# Mutating a minibinder against a DUF3783 protein

The target is a DUF3783 domain-containing protein from Lachnospiraceae.

Target sequence: MEKILLFHGDTETERKVRNVANRLKMNMTSMSDPDPDSLLEDLAQGREVSQDVSANPEASLLLFCGLREKRLDKLLFELRREEVTVEYKAILTPVNRTWTLRHLCLEMQREKAAISRKS

Starting binder sequence: MSDRKVKVKIRYWDELSEEQKKVIEEVIEKKVEELIREAEEKGLTKQRYLLSNPAVDVVIEIE

Predicted starting complex, target first:
Amino acid sequence: MEKILLFHGDTETERKVRNVANRLKMNMTSMSDPDPDSLLEDLAQGREVSQDVSANPEASLLLFCGLREKRLDKLLFELRREEVTVEYKAILTPVNRTWTLRHLCLEMQREKAAISRKS
Amino acid sequence: MSDRKVKVKIRYWDELSEEQKKVIEEVIEKKVEELIREAEEKGLTKQRYLLSNPAVDVVIEIE
Repeated sequence: MEKILLFHGDTETERKVRNVANRLKMNMTSMSDPDPDSLLEDLAQGREVSQDVSANPEASLLLFCGLREKRLDKLLFELRREEVTVEYKAILTPVNRTWTLRHLCLEMQREKAAISRKS
Repeated sequence: MSDRKVKVKIRYWDELSEEQKKVIEEVIEKKVEELIREAEEKGLTKQRYLLSNPAVDVVIEIE
């Protein structure tokens, strides 16, 4: 029920995230080359279609599923303590669960651009 | 229009410059307005959203 999905993580990031997941007793799945046209809800259920997707460099992303507020707070704290670095973090919501992974990544790129315009 | 309950939790706020804080506050306000509009359009009574980058984690809850 509680799940952490790591997309496009390198070996070091995967190791750190798995350490945190094990410590908090959360399920974790790492997908280094997920199909970007898969729906987020399907990826969260482990329904991945393996394809020869051209290596389009995608940013690393953590997707958090099924976490109550206190569990999310603890997870975010432990990820920072473990020095996990990913480009994006998001939670699975009733709104975005029917988005494709491609759609989520585009939205997070737009959000990052808005945050960075004065930094 | 009744007041909606909006809770915003920001981690690592003290590590930001004042310029970065201003930008992030503007982004949060815009996102809160967007989430409220979306909740009204889709009939949602609760929403939670994580606005995140390497420097900050912002969790927004609307009820």

Every structure and binding effect described here is a computed prediction, not a measurement.

## 1. Mutant Q47L

Problem: Is predicted binding impaired by Q47L, in the binder's second strand?

Solution: Not at all; it is enhanced. Gln47 only grazes target Val95, whereas leucine packs against it, probably because two nonpolar side chains suit each other. Binder Lys42 and Leu44 also gain contacts with target Val95 and Pro94, respectively, while binder Ile24 loosens from target Ile115. This mutant becomes the working design.

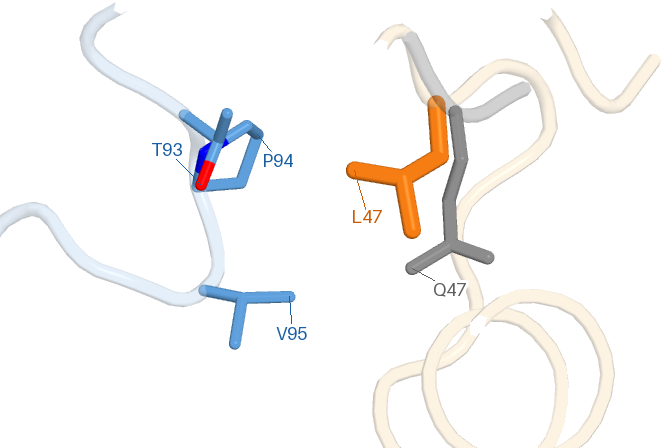
Q47L near target Thr93, Pro94 and Val95, with the old side chain gray, the new one orange and target residues blue. Only one of the repeated predictions is pictured each time, with dashes for its possible hydrogen bonds; only those that persist from model to model count as bonds in the text.

## 2. Mutant E15Q

Problem: Determine whether the loop mutant E15Q retains, exceeds or falls short of the working design's predicted binding.

Solution: It retains it. Neutral glutamine gives up Glu15's salt bridge to target Arg80. Compensation may come from binder Asp57 pairing with that arginine, and from binder Ile24 and Glu26 engaging target Ile115 and Arg117. Glu15 stays.

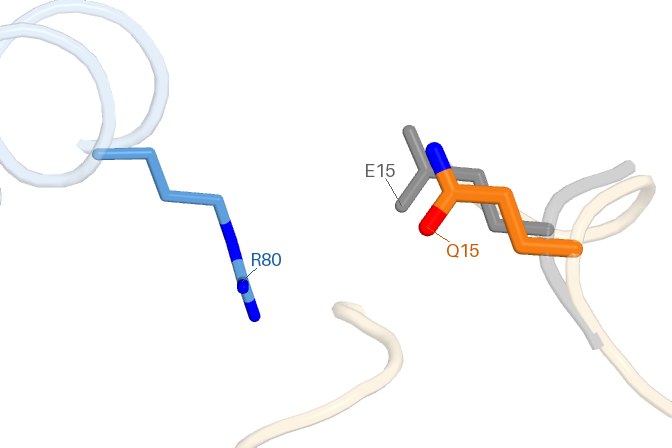
E15Q beside target Arg80.

## 3. Mutant V23Y

Problem: What would you expect from V23Y, in the binder's helix?

Solution: Expect weaker binding. Val23 rests against target Ile115. Tyrosine instead reaches target Lys118 and Ser119, hydrogen-bonding to the lysine's backbone. These contacts apparently cannot replace the compact hydrophobic one, and the mutation is dropped.

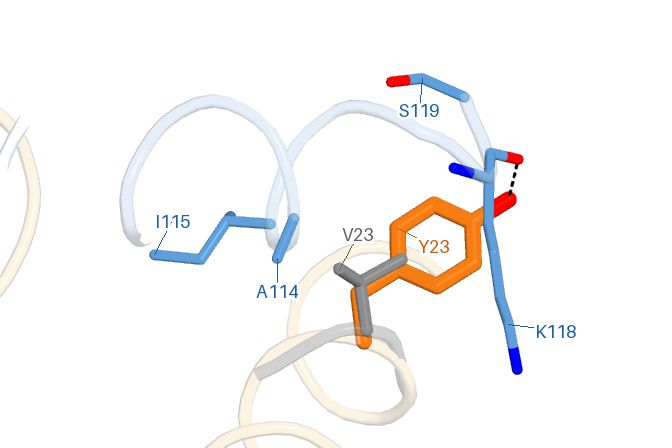
V23Y with target Ala114, Ile115, Lys118 and Ser119.

## 4. Mutant A55S

Problem: What does the loop mutation A55S do to the binder's affinity?

Solution: Nothing meaningful; predicted affinity holds steady. Ala55 brushes target Arg80, while Ser55 hydrogen-bonds to it through the binder's backbone. Such a bond may merely replace one with water. Ala55 remains.

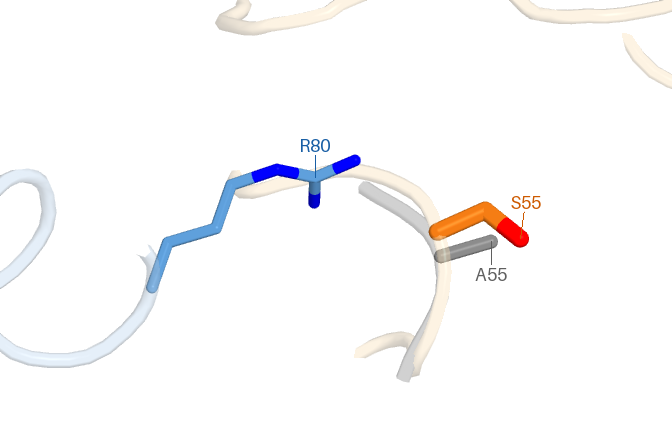
A55S next to target Arg80.

## 5. Mutant L50Q

Problem: Does L50Q, in the binder's second strand, impair modelled binding?

Solution: Yes, severely. Leu50 nestles among target Phe64, Leu76, Lys89, Ala90 and Ile91. Glutamine loses Phe64 and Leu76, suggesting that a polar amide suits this hydrophobic pocket poorly. Binder Arg48 and Leu51 also lose packing, although binder Ser52 and Ala55 gain contacts. The mutation is discarded.

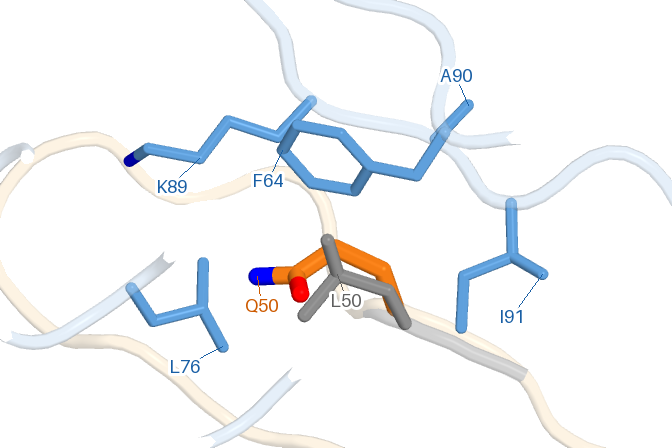
L50Q among target Phe64, Leu76, Lys89, Ala90 and Ile91.

## 6. Mutant Y49G

Problem: Does Y49G, on the same strand, match, exceed or fall short of the working design's computed binding?

Solution: It matches it. Glycine removes Tyr49's hydrogen bond and packing with target Glu111 and hardly reaches target Ile91. Other contacts lapse too, including binder Leu50's with target Leu76. The tyrosine looks well engaged yet appears dispensable. The working design is unchanged.

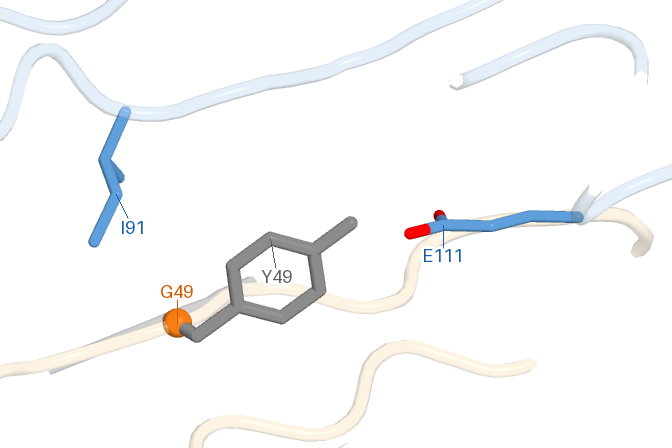
Y49G with target Ile91 and Glu111.

## 7. Mutant S52L

Problem: What should happen if S52L is applied farther along that strand?

Solution: Binding is expected to weaken. Ser52 lies against target Lys89. Leucine instead meets target Tyr88, Met108, Glu111 and Lys112, with a backbone hydrogen bond to Glu111. Meanwhile, binder Leu50 and Leu51 lose some packing, and binder Asp57 loses its salt bridge to target Lys89. The added bulk may unsettle its neighbours, and Ser52 stays.

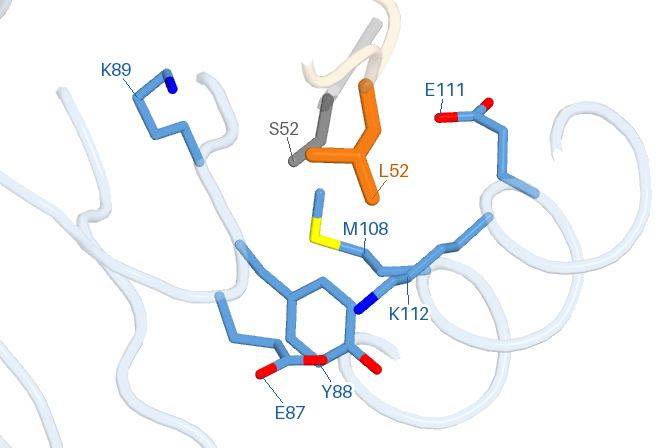
S52L among target Tyr88, Lys89, Met108, Glu111 and Lys112.

## 8. Mutant V23I

Problem: How does the helix mutation V23I affect affinity?

Solution: Predicted affinity stays about level. Like valine, isoleucine is branched and nonpolar, and it keeps the contact with target Ile115 that tyrosine loses. That contact seems to be what matters here. Val23 is kept.

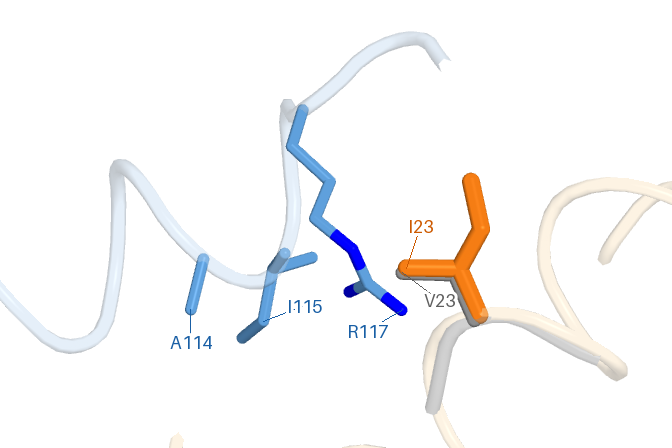
V23I near target Ala114, Ile115 and Arg117.

## 9. Mutant I24L

Problem: Is predicted binding impaired by I24L, at the next helix position?

Solution: No, it is preserved. Ile24 only skims target Ile115, and leucine makes no lasting target contact, so there is probably little to lose. The mutation is not carried forward.

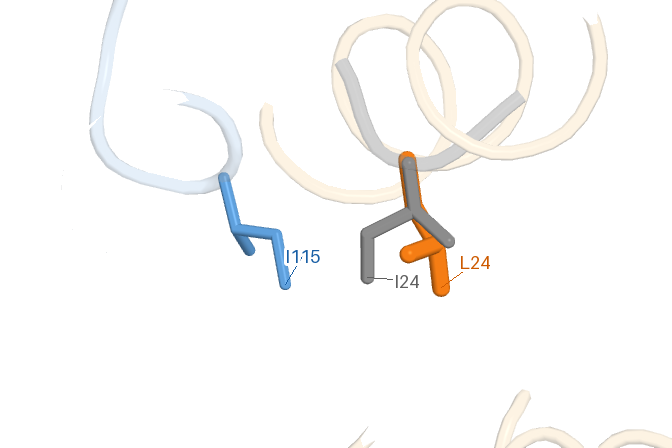
I24L beside target Ile115.

## 10. Mutant L51F

Problem: Determine whether L51F, in the second strand, retains, exceeds or falls short of the working design's modelled binding.

Solution: It falls short. Both side chains contact target Glu111 and Ile115. Binder Val27 loses touch with target Ala114, perhaps through crowding by the ring, but the contacts do not clearly explain the result. Leu51 stays.

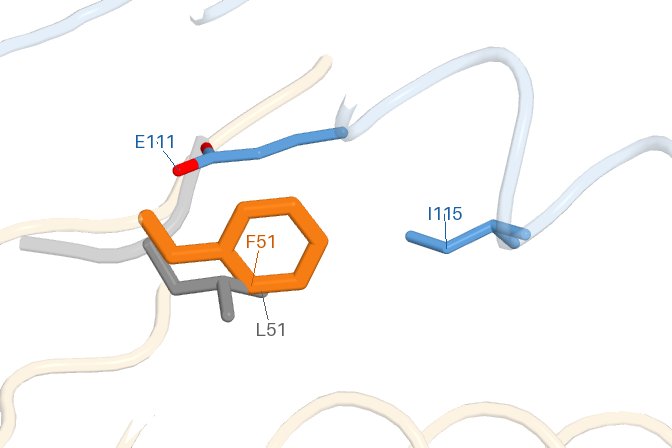
L51F with target Glu111 and Ile115.

## 11. Mutant R11K

Problem: What would you expect from R11K, in the binder's first strand?

Solution: Expect roughly unchanged binding. Arg11 hydrogen-bonds to the backbone of target Asp73. Lysine forms a salt bridge with that aspartate and touches target Leu76, while binder Lys9 loses its packing against the aspartate. Either positive side chain appears adequate, and Arg11 remains.

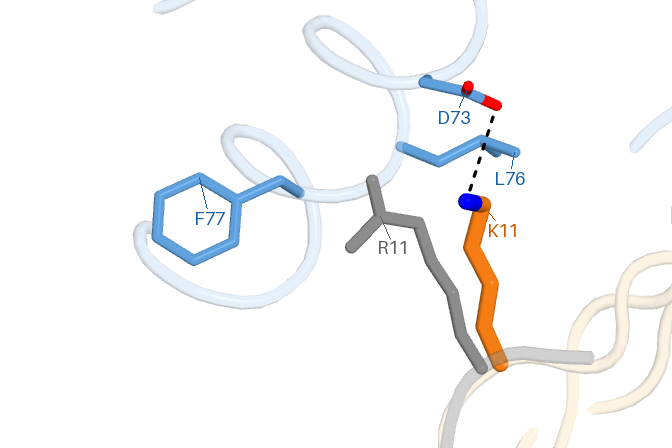
R11K near target Asp73, Leu76 and Phe77.

## 12. Mutant R48I

Problem: What does R48I, in the second strand, do to the binder's affinity?

Solution: It sharply lowers predicted affinity. Arg48 hydrogen-bonds to the backbone of target Leu67 and lies against target Glu69 and Ile91. With isoleucine, no reliable bound arrangement emerges, plausibly because it lacks arginine's reach, charge and hydrogen-bond donors. The mutation is rejected.

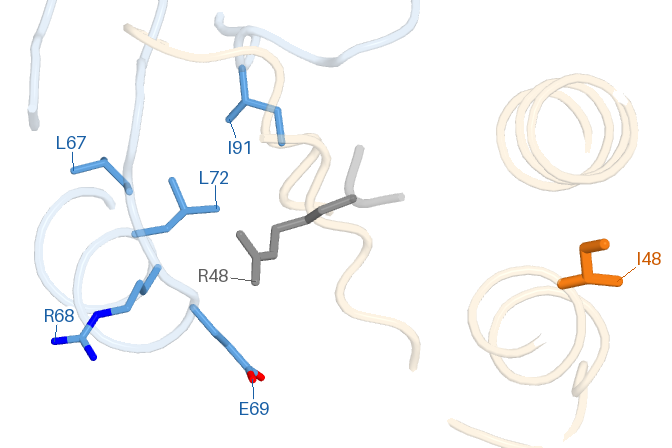
R48I overlaid on the earlier design's pose, with target Leu67, Glu69 and Ile91.

## 13. Mutant K31H

Problem: Does K31H, in the binder's helix, impair computed binding?

Solution: No, it is maintained. Lys31 scarcely reaches target Glu111, while histidine hydrogen-bonds to it. That gain may be offset as binder Val27 and Arg48 lose packing with target Ala114 and Glu69, respectively. Lys31 stays.

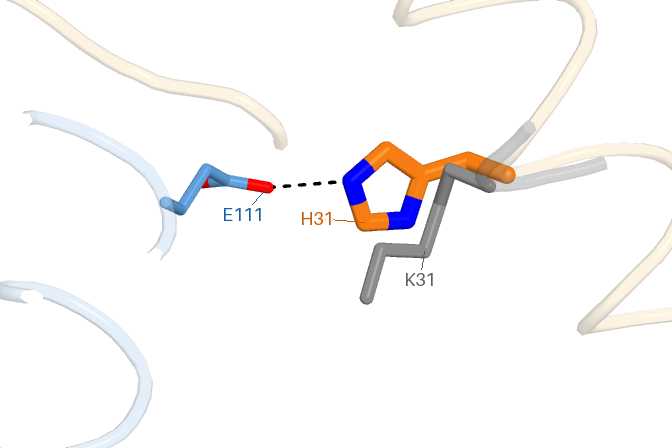
K31H beside target Glu111.

## 14. Mutant R48E

Problem: Does the second-strand mutant R48E equal, surpass or trail the working design in predicted binding?

Solution: It trails far behind, and again the binder cannot be placed with confidence. Glutamate cannot donate arginine's hydrogen bond to the target Leu67 backbone and may repel target Glu69. Since neutral isoleucine also fails, losing arginine's own interactions is the likelier shared cause. Arg48 is kept.

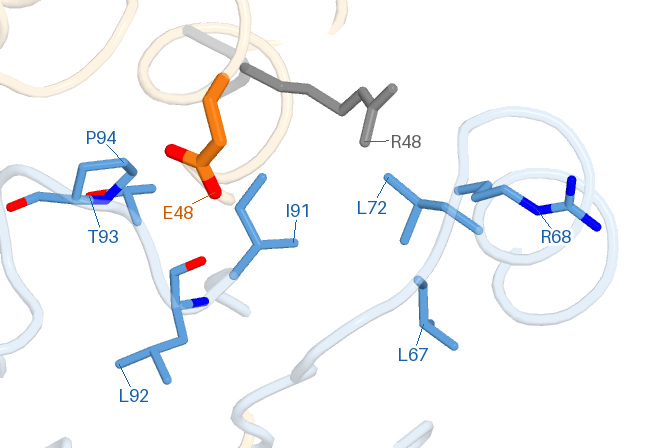
R48E overlaid on the earlier design's pose, with target Leu67, Arg68, Leu72 and Ile91.

## 15. Mutant S52E

Problem: What would you expect if S52E were applied to the same strand?

Solution: Expect much weaker binding. Serine's packing against target Lys89 gives way to a hydrogen bond with that residue's backbone, and the binder shifts. Binder Lys7 and Arg48 lose contacts with target Glu69, as does binder Leu51 with target Ile115. As with leucine, a larger side chain seems hard to accommodate. Ser52 remains.

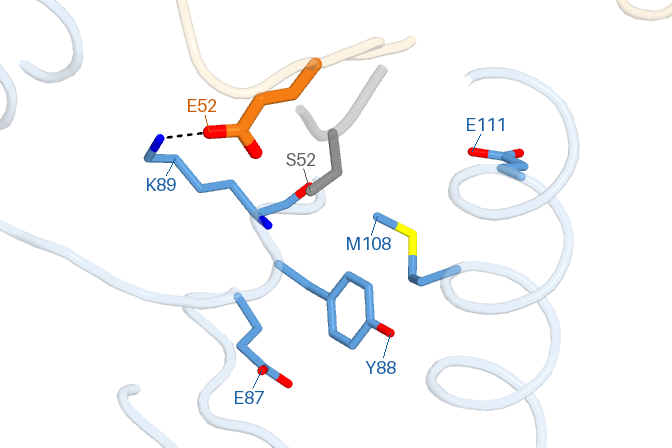
S52E among target Glu87, Tyr88, Lys89, Met108 and Glu111.

## 16. Mutant V59T

Problem: What does V59T, in the binder's third strand, do to affinity?

Solution: It raises predicted affinity. Val59 sits against target Leu72, which threonine, similar in shape but more polar, only brushes. Binder Lys9 also loses its salt bridge to target Glu69 and its packing against target Asp73. These losses do not explain the improvement. The mutation joins Q47L in the working design.

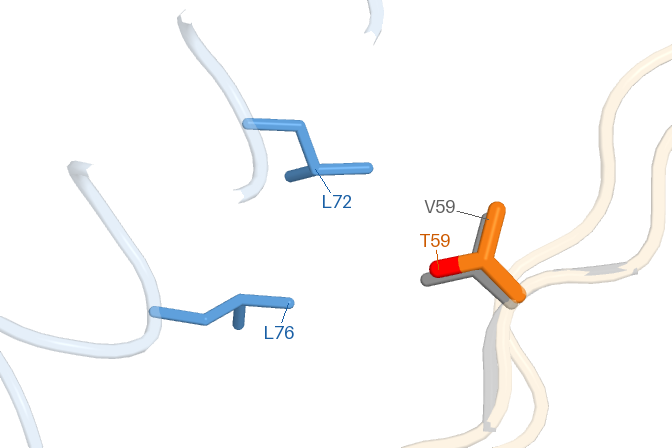
V59T near target Leu72 and Leu76.

## 17. Mutant L50V

Problem: Is predicted binding impaired by L50V, in the second strand?

Solution: Yes, it is. Valine keeps leucine's contacts with target Phe64, Lys89, Ala90 and Ile91 but misses Leu76. Binder Arg11 and Ser52 lose contacts with target Leu76 and Lys89, though binder Lys9 and Leu47 gain others. Y49G breaks the contact between binder Leu50 and target Leu76 without penalty, so an underfilled pocket and disturbed neighbours may matter more than that contact alone. Leu50 stays.

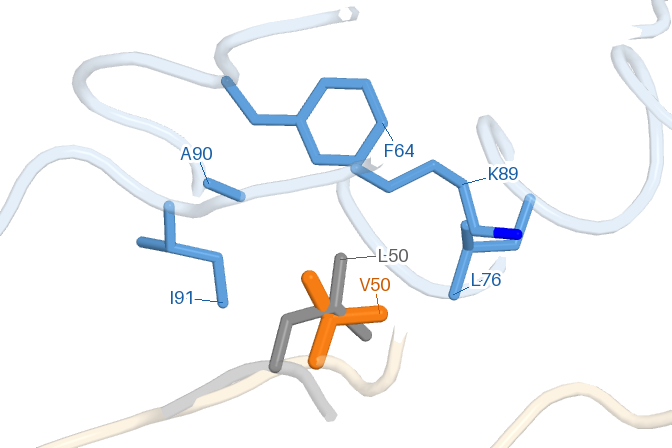
L50V among target Phe64, Leu76, Lys89, Ala90 and Ile91.

## What this target wants from a binder

The best design overall carries Q47L and V59T. It is predicted to bind better than the starting binder, with a confidently modelled interface.

Final sequence: MSDRKVKVKIRYWDELSEEQKKVIEEVIEKKVEELIREAEEKGLTKLRYLLSNPAVDVTIEIE

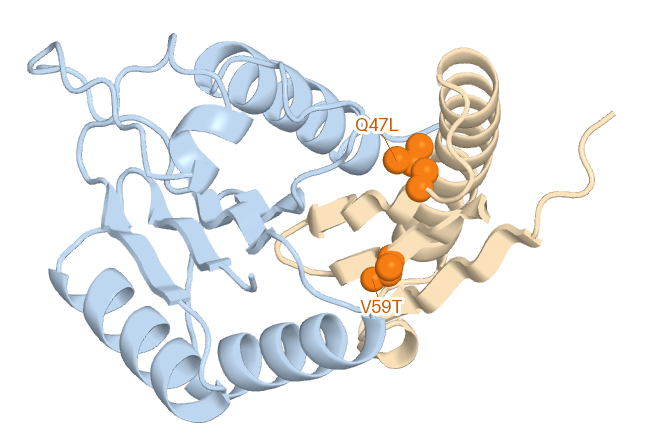
The final complex, with the target pale blue, the binder pale orange and the Q47L and V59T side chains as orange spheres.

The predictions favor an interface built on the binder's second strand. Leu47 supplies a nonpolar partner for target Val95, and Arg48 a long hydrogen-bond donor for the target Leu67 backbone. Binder Leu50 fills the pocket around target Phe64, Leu76 and Ile91, while a small Ser52 fits beside target Lys89. Target Ile115 is best served by aliphatic side chains: leucine at binder position 51, and valine or isoleucine at 23. Threonine is favored over valine at 59, for reasons that remain unclear.

The predictions argue against isoleucine or glutamate at binder position 48, a polar or shorter residue at 50, added bulk at 52, and aromatic rings at 23 or 51. Binder positions 11, 15, 24, 31, 49 and 55 tolerate the mutations tried, and a new hydrogen bond alone does not ensure stronger predicted binding.